# Reading a nanobody interface through its mutations

A tryptophan offers its broad ring from a helix of a YbjN domain-containing protein from Cupriavidus. Around it lies the mostly helical site that our nanobody is modeled against, where hydrophobic and charged side chains mix.

Target sequence: MNQYAEQFKDFLEKALADPELAAVAQPGQDFEADSFRCFALQTVYGTVLIDTSYGFVNSRFVSIVTFSWLRKLGEGDLQKAVVLTVYLNQHGAMTIDSDGSFQWAFGRDDAQDKELAWRVLGHLFMGIEAQLSRLTTSF

Starting nanobody: QVQLQESGGGLVQAGGSLRLSCAASGSILSKAIAGWYRQAPGKQREFVAISGAFLSKPAGSVKGRFTISRDNAKNTVYLQMNSLEPEDTAVYYCNVFLRWGNYWGQGTQVTVSA

Folding the sequences together gives this model.
Amino acid sequence: MNQYAEQFKDFLEKALADPELAAVAQPGQDFEADSFRCFALQTVYGTVLIDTSYGFVNSRFVSIVTFSWLRKLGEGDLQKAVVLTVYLNQHGAMTIDSDGSFQWAFGRDDAQDKELAWRVLGHLFMGIEAQLSRLTTSF
Amino acid sequence: QVQLQESGGGLVQAGGSLRLSCAASGSILSKAIAGWYRQAPGKQREFVAISGAFLSKPAGSVKGRFTISRDNAKNTVYLQMNSLEPEDTAVYYCNVFLRWGNYWGQGTQVTVSA
């Protein structure tokens, strides 16, 4: 019943077939997760896992798409850090902030979808850079 | 609106070196992720190197030969290319990621002769 998260995944995979986007991120192998199948992006910064769940924004039901960057910390297990959260409403629109603006519709126009995919990737990479900043300044 | 201007391309013999520069309009590079990408004729655009504020990462195929660097005061990112091979022949593109925008330069041709 996560129809809108599946539509978002389809949007992102289709947009990532464009050669410009494929240079920085590509779909990876799907993974089994607790409740839902996860999928991955292989990016120039490494692997990002994408999980989906449900929640509320301004008392309205939304799908939540969580991007987690995988990192190795020494010789232990992989650690993941949340680097981007995208909120999807029932109308096929999304927002990156939780104030419920939902200003970006996806899956309707190829040129618009390409621009939106770049916006998603830009926020994702900035989120990863923020995690790297914490690693370098926490000494 | 960010504009990017690449320079430093040209013809070079195998084994030679070139340094590419990308000057960005505005004072934005200190808050940006910058990178270099290339596209040979008939091939897809491929990643060459990326630089954030804290980490620089070259592609595996150019590791040890190419170095990305930046000068935030000059709002410029560089690609130092050493030990050039004919397979490095391509149009090289500068790229800048910001929170709500992605910008590409026009490209500069690099040609490496045998």

Every structure here is a model, and every statement about binding is a prediction drawn from it rather than a measurement. Residues are numbered sequentially along each chain, not by an antibody scheme. Mutations are always in the nanobody, and each variant is compared with the parent sequence, the best design so far.

## 1. F97R

F97 in CDR3 rests against target W118, G122 and F125. With arginine there, predicted affinity is about the same, and the parent sequence stays. R97 keeps only W118, while nanobody K57 gains packing with target V44 and nanobody N102 loses target W118. Arginine's flat end may partly stand in for the ring.

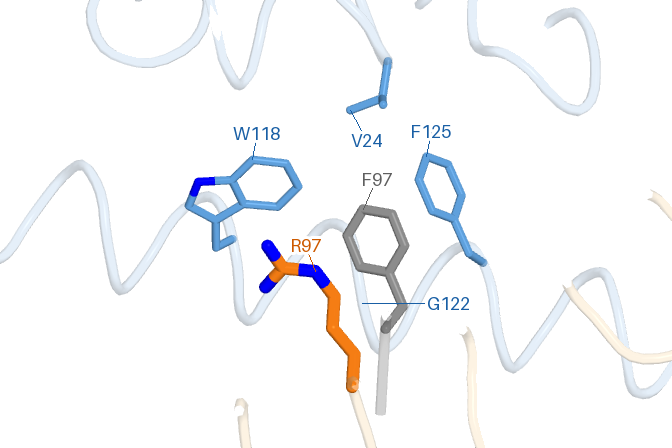
F97R beside target W118, G122 and F125, with the old side chain gray, the new one orange and target residues blue. In every panel, a dashed line is a polar contact in that particular model; the text counts only contacts that most of the models share.

## 2. F97E and R99N

F97 now becomes glutamate, and R99, which touches target M126 and makes a backbone hydrogen bond to H123, becomes asparagine. Predicted affinity falls, and the pair is dropped. The nanobody cannot be placed reliably. Burying an acid among aromatic rings could be costly, but neither mutation is tested alone here.

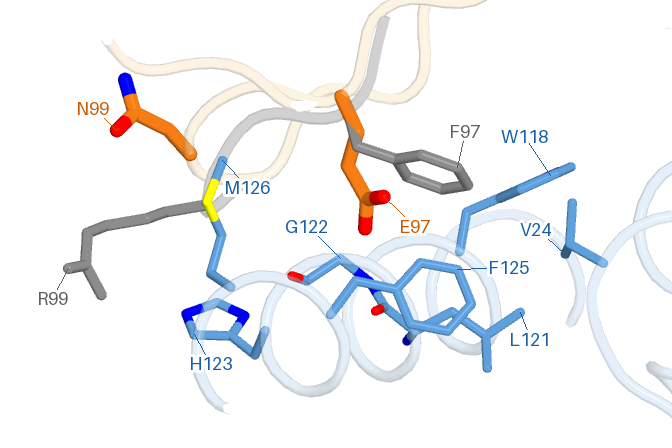
F97E and R99N laid onto the parent's pose, near target W118, H123, F125 and M126.

## 3. G52R and F54I

In CDR2, G52 grazes target Y45 and E129, while F54 lies across target L132, S133 and T136. This variant is predicted to bind more weakly and is set aside. Its position on the target is uncertain, and arginine may need more room than glycine leaves.

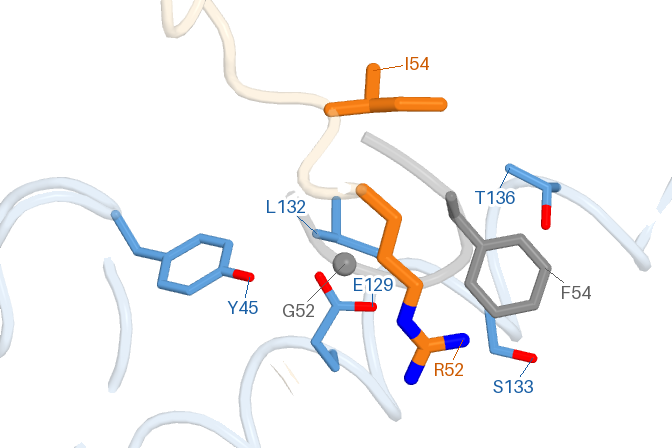
G52R and F54I laid onto the parent's pose, near target Y45, E129 and L132.

## 4. I50T and F54L

I50 in CDR2 meets the target's loop residues V44 and Y45, and it changes together with F54 on the helix. Computed binding goes down, so the parent sequence stands. No dependable arrangement emerges. Both mutations remove hydrophobic surface, and either could be responsible.

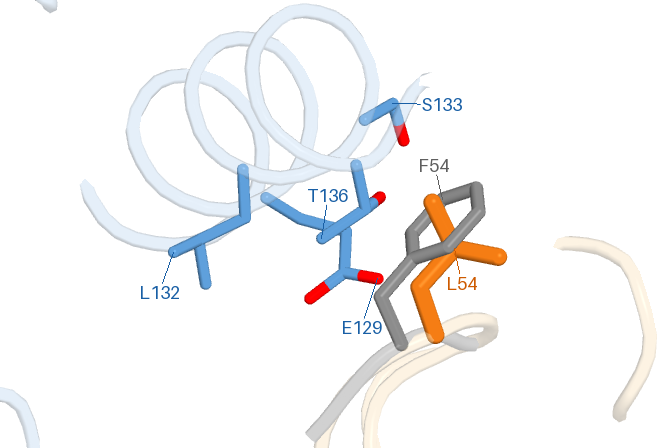
F54L beside target E129, L132, S133 and T136.

## 5. G52I and F54T

Branched side chains replace both G52, near target Y45, and F54, on target L132. The pair is expected to hurt and is not kept. With no trustworthy pose, crowding at 52 and lost packing at 54 are only possibilities.

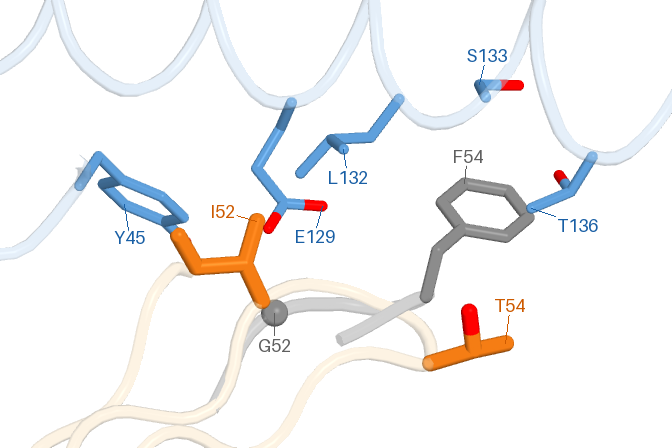
G52I and F54T laid onto the parent's pose, near target Y45, E129, L132 and T136.

## 6. G52L and R99N

Leucine replaces the glycine beside target Y45 and E129, and asparagine replaces the arginine on target M126. Predicted affinity decreases, and the parent sequence remains. Again the model settles on no clear placement. Every variant enlarging G52 has lost so far, though always with a second mutation present.

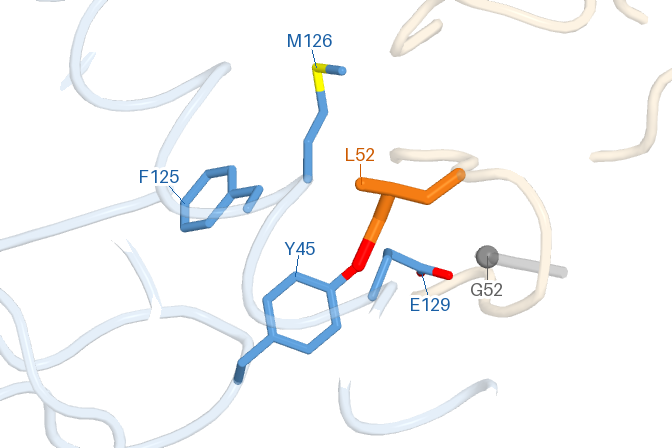
G52L among target Y45, F125, M126 and E129.

## 7. F54R

This time F54, on target L132, S133 and T136, changes alone. Computed binding holds roughly steady, and phenylalanine is retained. R54 touches target S133, hydrogen bonds to it and makes a backbone hydrogen bond to E129. These polar contacts plausibly offset the lost packing.

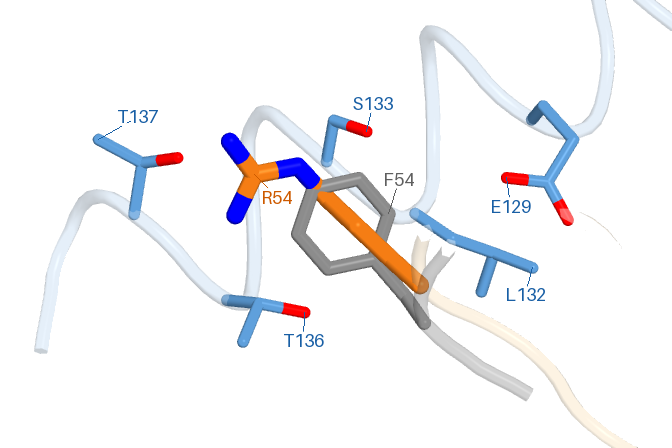
F54R beside target E129, L132, S133 and T136.

## 8. L55M

L55 in CDR2 leans on target L132. With methionine, predicted affinity rises sharply, and this becomes the parent sequence.

M55 lies against target Y45 instead. Nanobody Y37 now meets target E20 and hydrogen bonds to its backbone, and nanobody K57 gains packing with target V44 as nanobody F47 loses it. The flexible, unbranched methionine probably fits the tyrosine ring well and lets the whole nanobody settle.

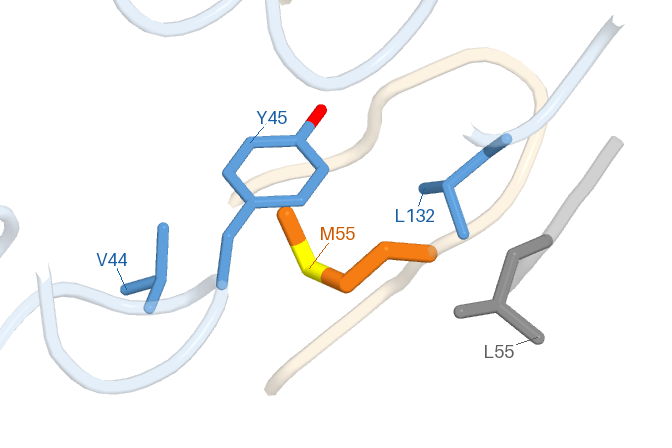
L55M with target V44, Y45 and L132.

## 9. G52Q

G52, only lightly in touch with target Y45 and E129, becomes glutamine. Predicted affinity falls steeply, so glycine stays. No convincing pose is found. This single mutation supports the inference that the position lacks room for a sizable side chain, or needs a backbone shape that glycine allows.

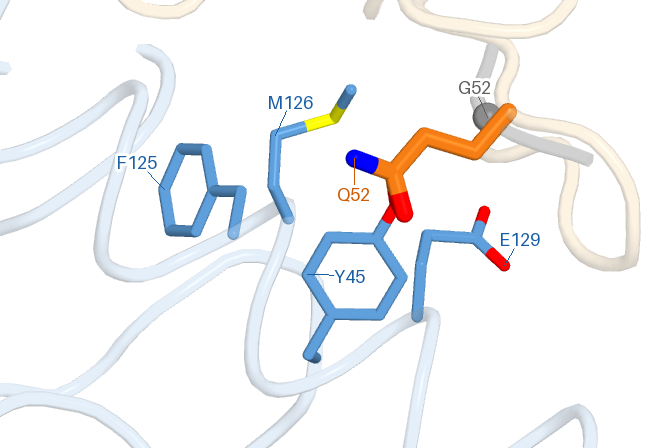
G52Q among target Y45, F125, M126 and E129.

## 10. R99N

In this parent, R99 contacts target H123 and M126 and makes a backbone hydrogen bond to H123. Predicted affinity hardly moves, and arginine is kept.

N99 only brushes those residues, and nanobody F97 loses target F125. Possibly in compensation, nanobody Y37 reaches target W118, and nanobody W100 reaches the target's I96 and W104. The result suggests that F97E and G52L drove the losses in variants 2 and 6, although the parent differed.

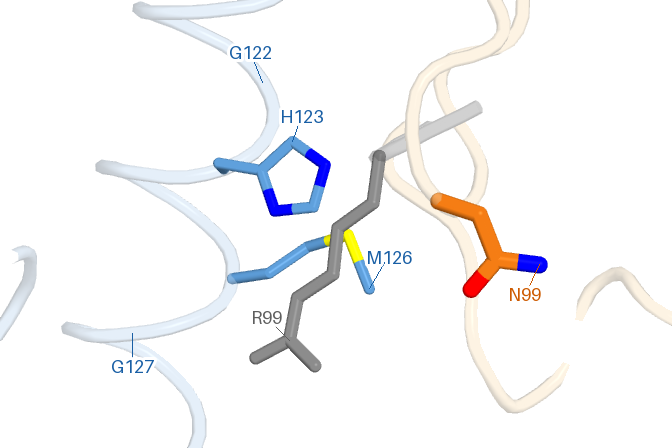
R99N near target G122, H123, M126 and G127.

## 11. W100S and N102L

In CDR3, W100 makes a backbone hydrogen bond to target R119, and N102 sits against target W118. The variant is predicted to bind more tightly, and both mutations carry forward.

S100 scarcely reaches target R119, L102 stays on target W118, and nanobody F97 loses target F125. These contacts do not explain the gain, and neither mutation can be credited alone.

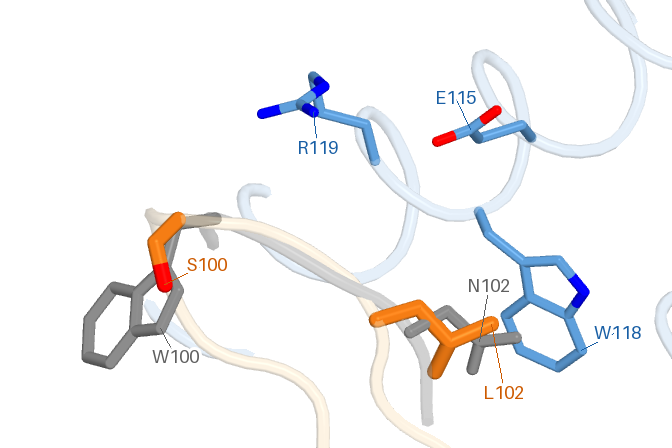
W100S and N102L near target E115, W118 and R119.

## 12. F54H and F97D

F54 now covers target E129, L132, S133 and T136, with a backbone hydrogen bond to E129, while F97 meets target W118 and G122. Computed binding goes down a long way, and the pair is rejected.

The nanobody adopts a different pose. H54 hydrogen bonds to target Y45 and E129, and D97 forms a salt bridge with target R119 and a hydrogen bond with H123. The new polar bonds apparently cannot repay the loss of both phenyl rings.

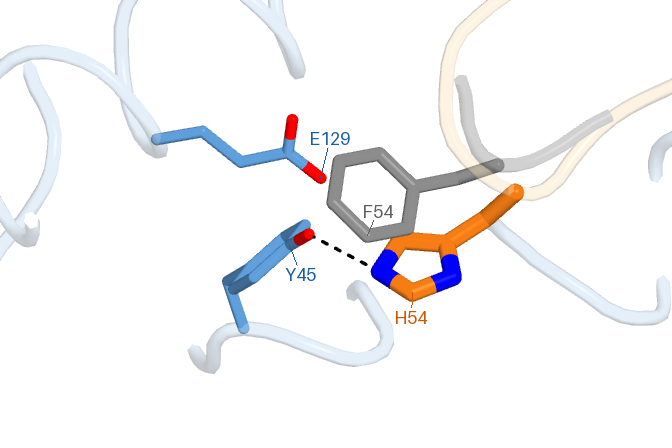
F54H near target Y45 and E129, with the old nanobody laid onto the new pose.

## 13. F54R and M55L

Arginine again replaces F54 on the target helix, while M55, against target V44 and Y45, returns to leucine. Predicted affinity decreases, leaving the parent sequence in place.

R54 hydrogen bonds to target S133 but gives up T136, and L55 touches target Y45 and L132. Despite some new contacts elsewhere, nanobody Y37 loses its bond to target E20, and nanobody F97 leaves target W118. Variants 7 and 8 make the loss of methionine the likelier cause.

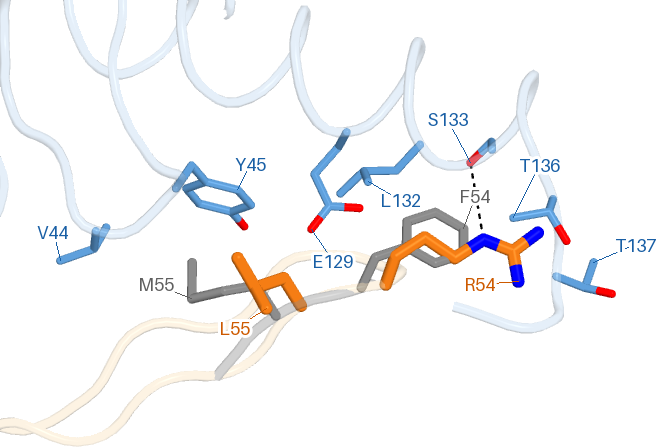
F54R and M55L with target V44, Y45, E129, L132 and S133.

## 14. L98D and L102N

L98 in CDR3 makes only glancing contact with target M126, and L102 rests on target W118. Predicted affinity increases, and the variant becomes the parent sequence.

D98 skims target R119, G122 and H123, and N102 keeps target W118. Nanobody F97 gains target L121 and F125, and nanobody I50 takes over target V24 from nanobody F47. An acid may suit the positive charge of target R119, but no salt bridge appears and the mutations are not separated.

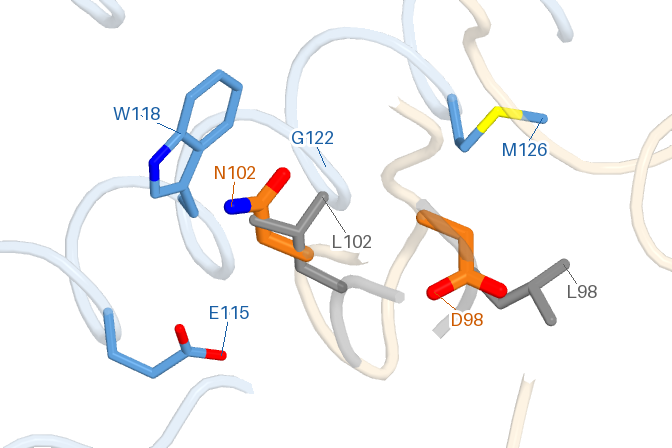
L98D and L102N near target E115, W118, G122 and M126.

## 15. N102R

N102, against target W118, becomes arginine. The mutation is expected to hurt, so asparagine remains. R102 keeps that contact and adds a salt bridge with target E115, so the contacts do not account for the loss. An exposed ion pair may not repay the cost of ordering a long side chain.

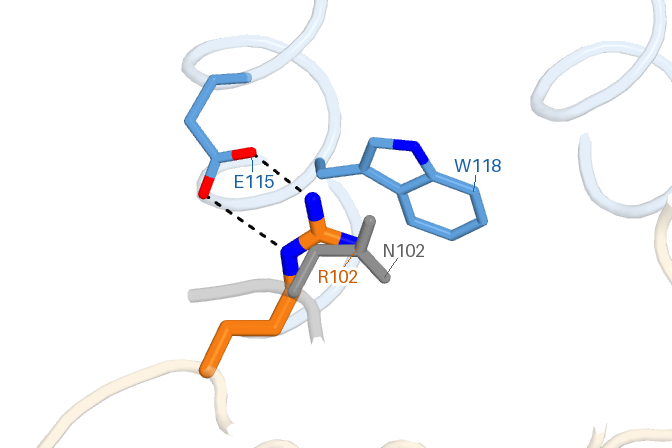
N102R beside target E115 and W118.

## 16. I33Y and D98T

I33 in CDR1 nestles against target F125 and M126, while D98 lies at the fringe of target R119, G122 and H123. This variant is predicted to bind far more weakly and is discarded.

Y33 reaches target Y45 and hydrogen bonds to E129 and the backbone of F125 and M126. T98 makes little contact, and nanobody I50 loses target V44. The tyrosine may wedge the surfaces apart, or the lost charge at 98 may matter.

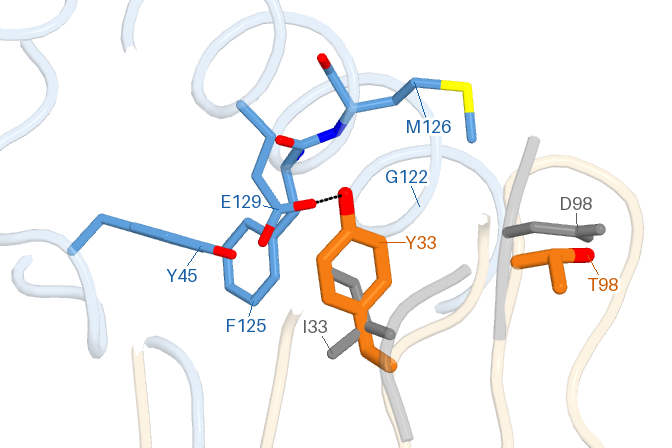
I33Y and D98T with target Y45, G122, F125, M126 and E129.

## 17. F54K and N102Y

Lysine replaces F54, which spans the target helix from E129 to T136, and tyrosine replaces N102 on target W118. Predicted affinity falls sharply, and neither is kept.

K54 hydrogen bonds to target T136 and still touches L132 and S133, while Y102 stays on target W118. Although some contacts form elsewhere, nanobody F97 loses target L121 and F125, and nanobody R99 loses its backbone bond to target R119. CDR3 may sit less snugly, through either mutation.

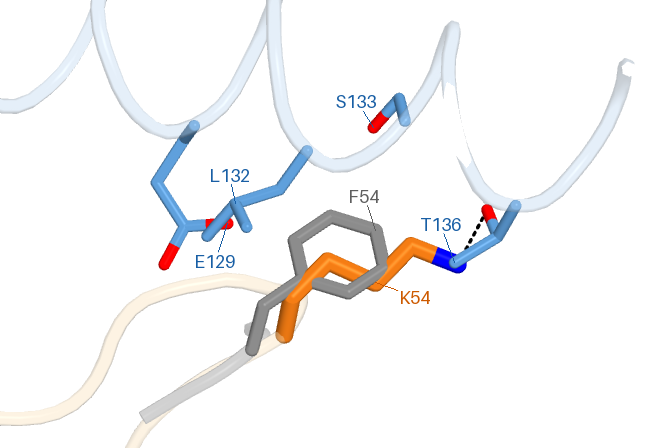
F54K beside target E129, L132, S133 and T136.

## 18. K31Q and N102H

K31 in CDR1 just reaches target M126, and N102 lies on target W118. Computed binding is essentially unchanged, so the parent sequence stays. Q31 and H102 make the same contacts as the residues they replace, which fits the result.

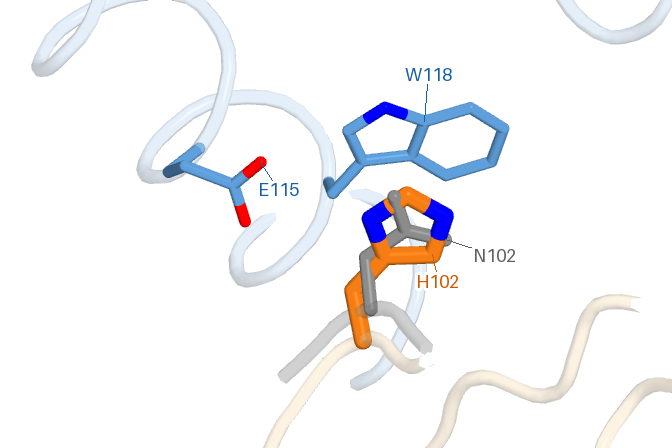
N102H beside target E115 and W118.

## The best design and what the target wants

Variant 14 is the best overall. It carries L55M, L98D and W100S, its modeled interface is confident, and it is predicted to bind far more tightly than the start.

Final sequence: QVQLQESGGGLVQAGGSLRLSCAASGSILSKAIAGWYRQAPGKQREFVAISGAFMSKPAGSVKGRFTISRDNAKNTVYLQMNSLEPEDTAVYYCNVFDRSGNYWGQGTQVTVSA

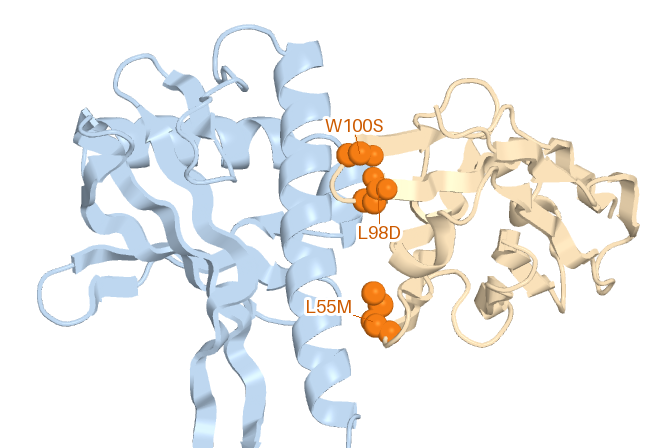
The final complex, with the target pale blue, the nanobody pale orange and the side chains that differ from the start as orange spheres.

The predictions favor hydrophobic side chains across the site: nanobody I33 on target F125 and M126, I50 on target V24 and V44, and F97 on target W118, L121, G122 and F125. The clearest single preference in favor of a change is methionine over leucine at 55, against the target's V44 and Y45 loop. Phenylalanine suits 54 and 97, although arginine alone is tolerated at either in the starting design.

Polar contacts surround this packing. Nanobody Y37 and R45, never varied, hold target E20, while backbone hydrogen bonds tie CDR2 to target E129 and CDR3 to target R119 and H123. In CDR3, the predictions favor small polar residues at 98, 100 and 102 as a combination.

They disfavor enlarging G52 or placing arginine at 102. With less certainty, because these came in pairs, they also disfavor acids at 97, tyrosine at 33 and the other replacements tried at 54. An added hydrogen bond or salt bridge is no assurance of higher predicted affinity on this surface, especially when existing packing is lost.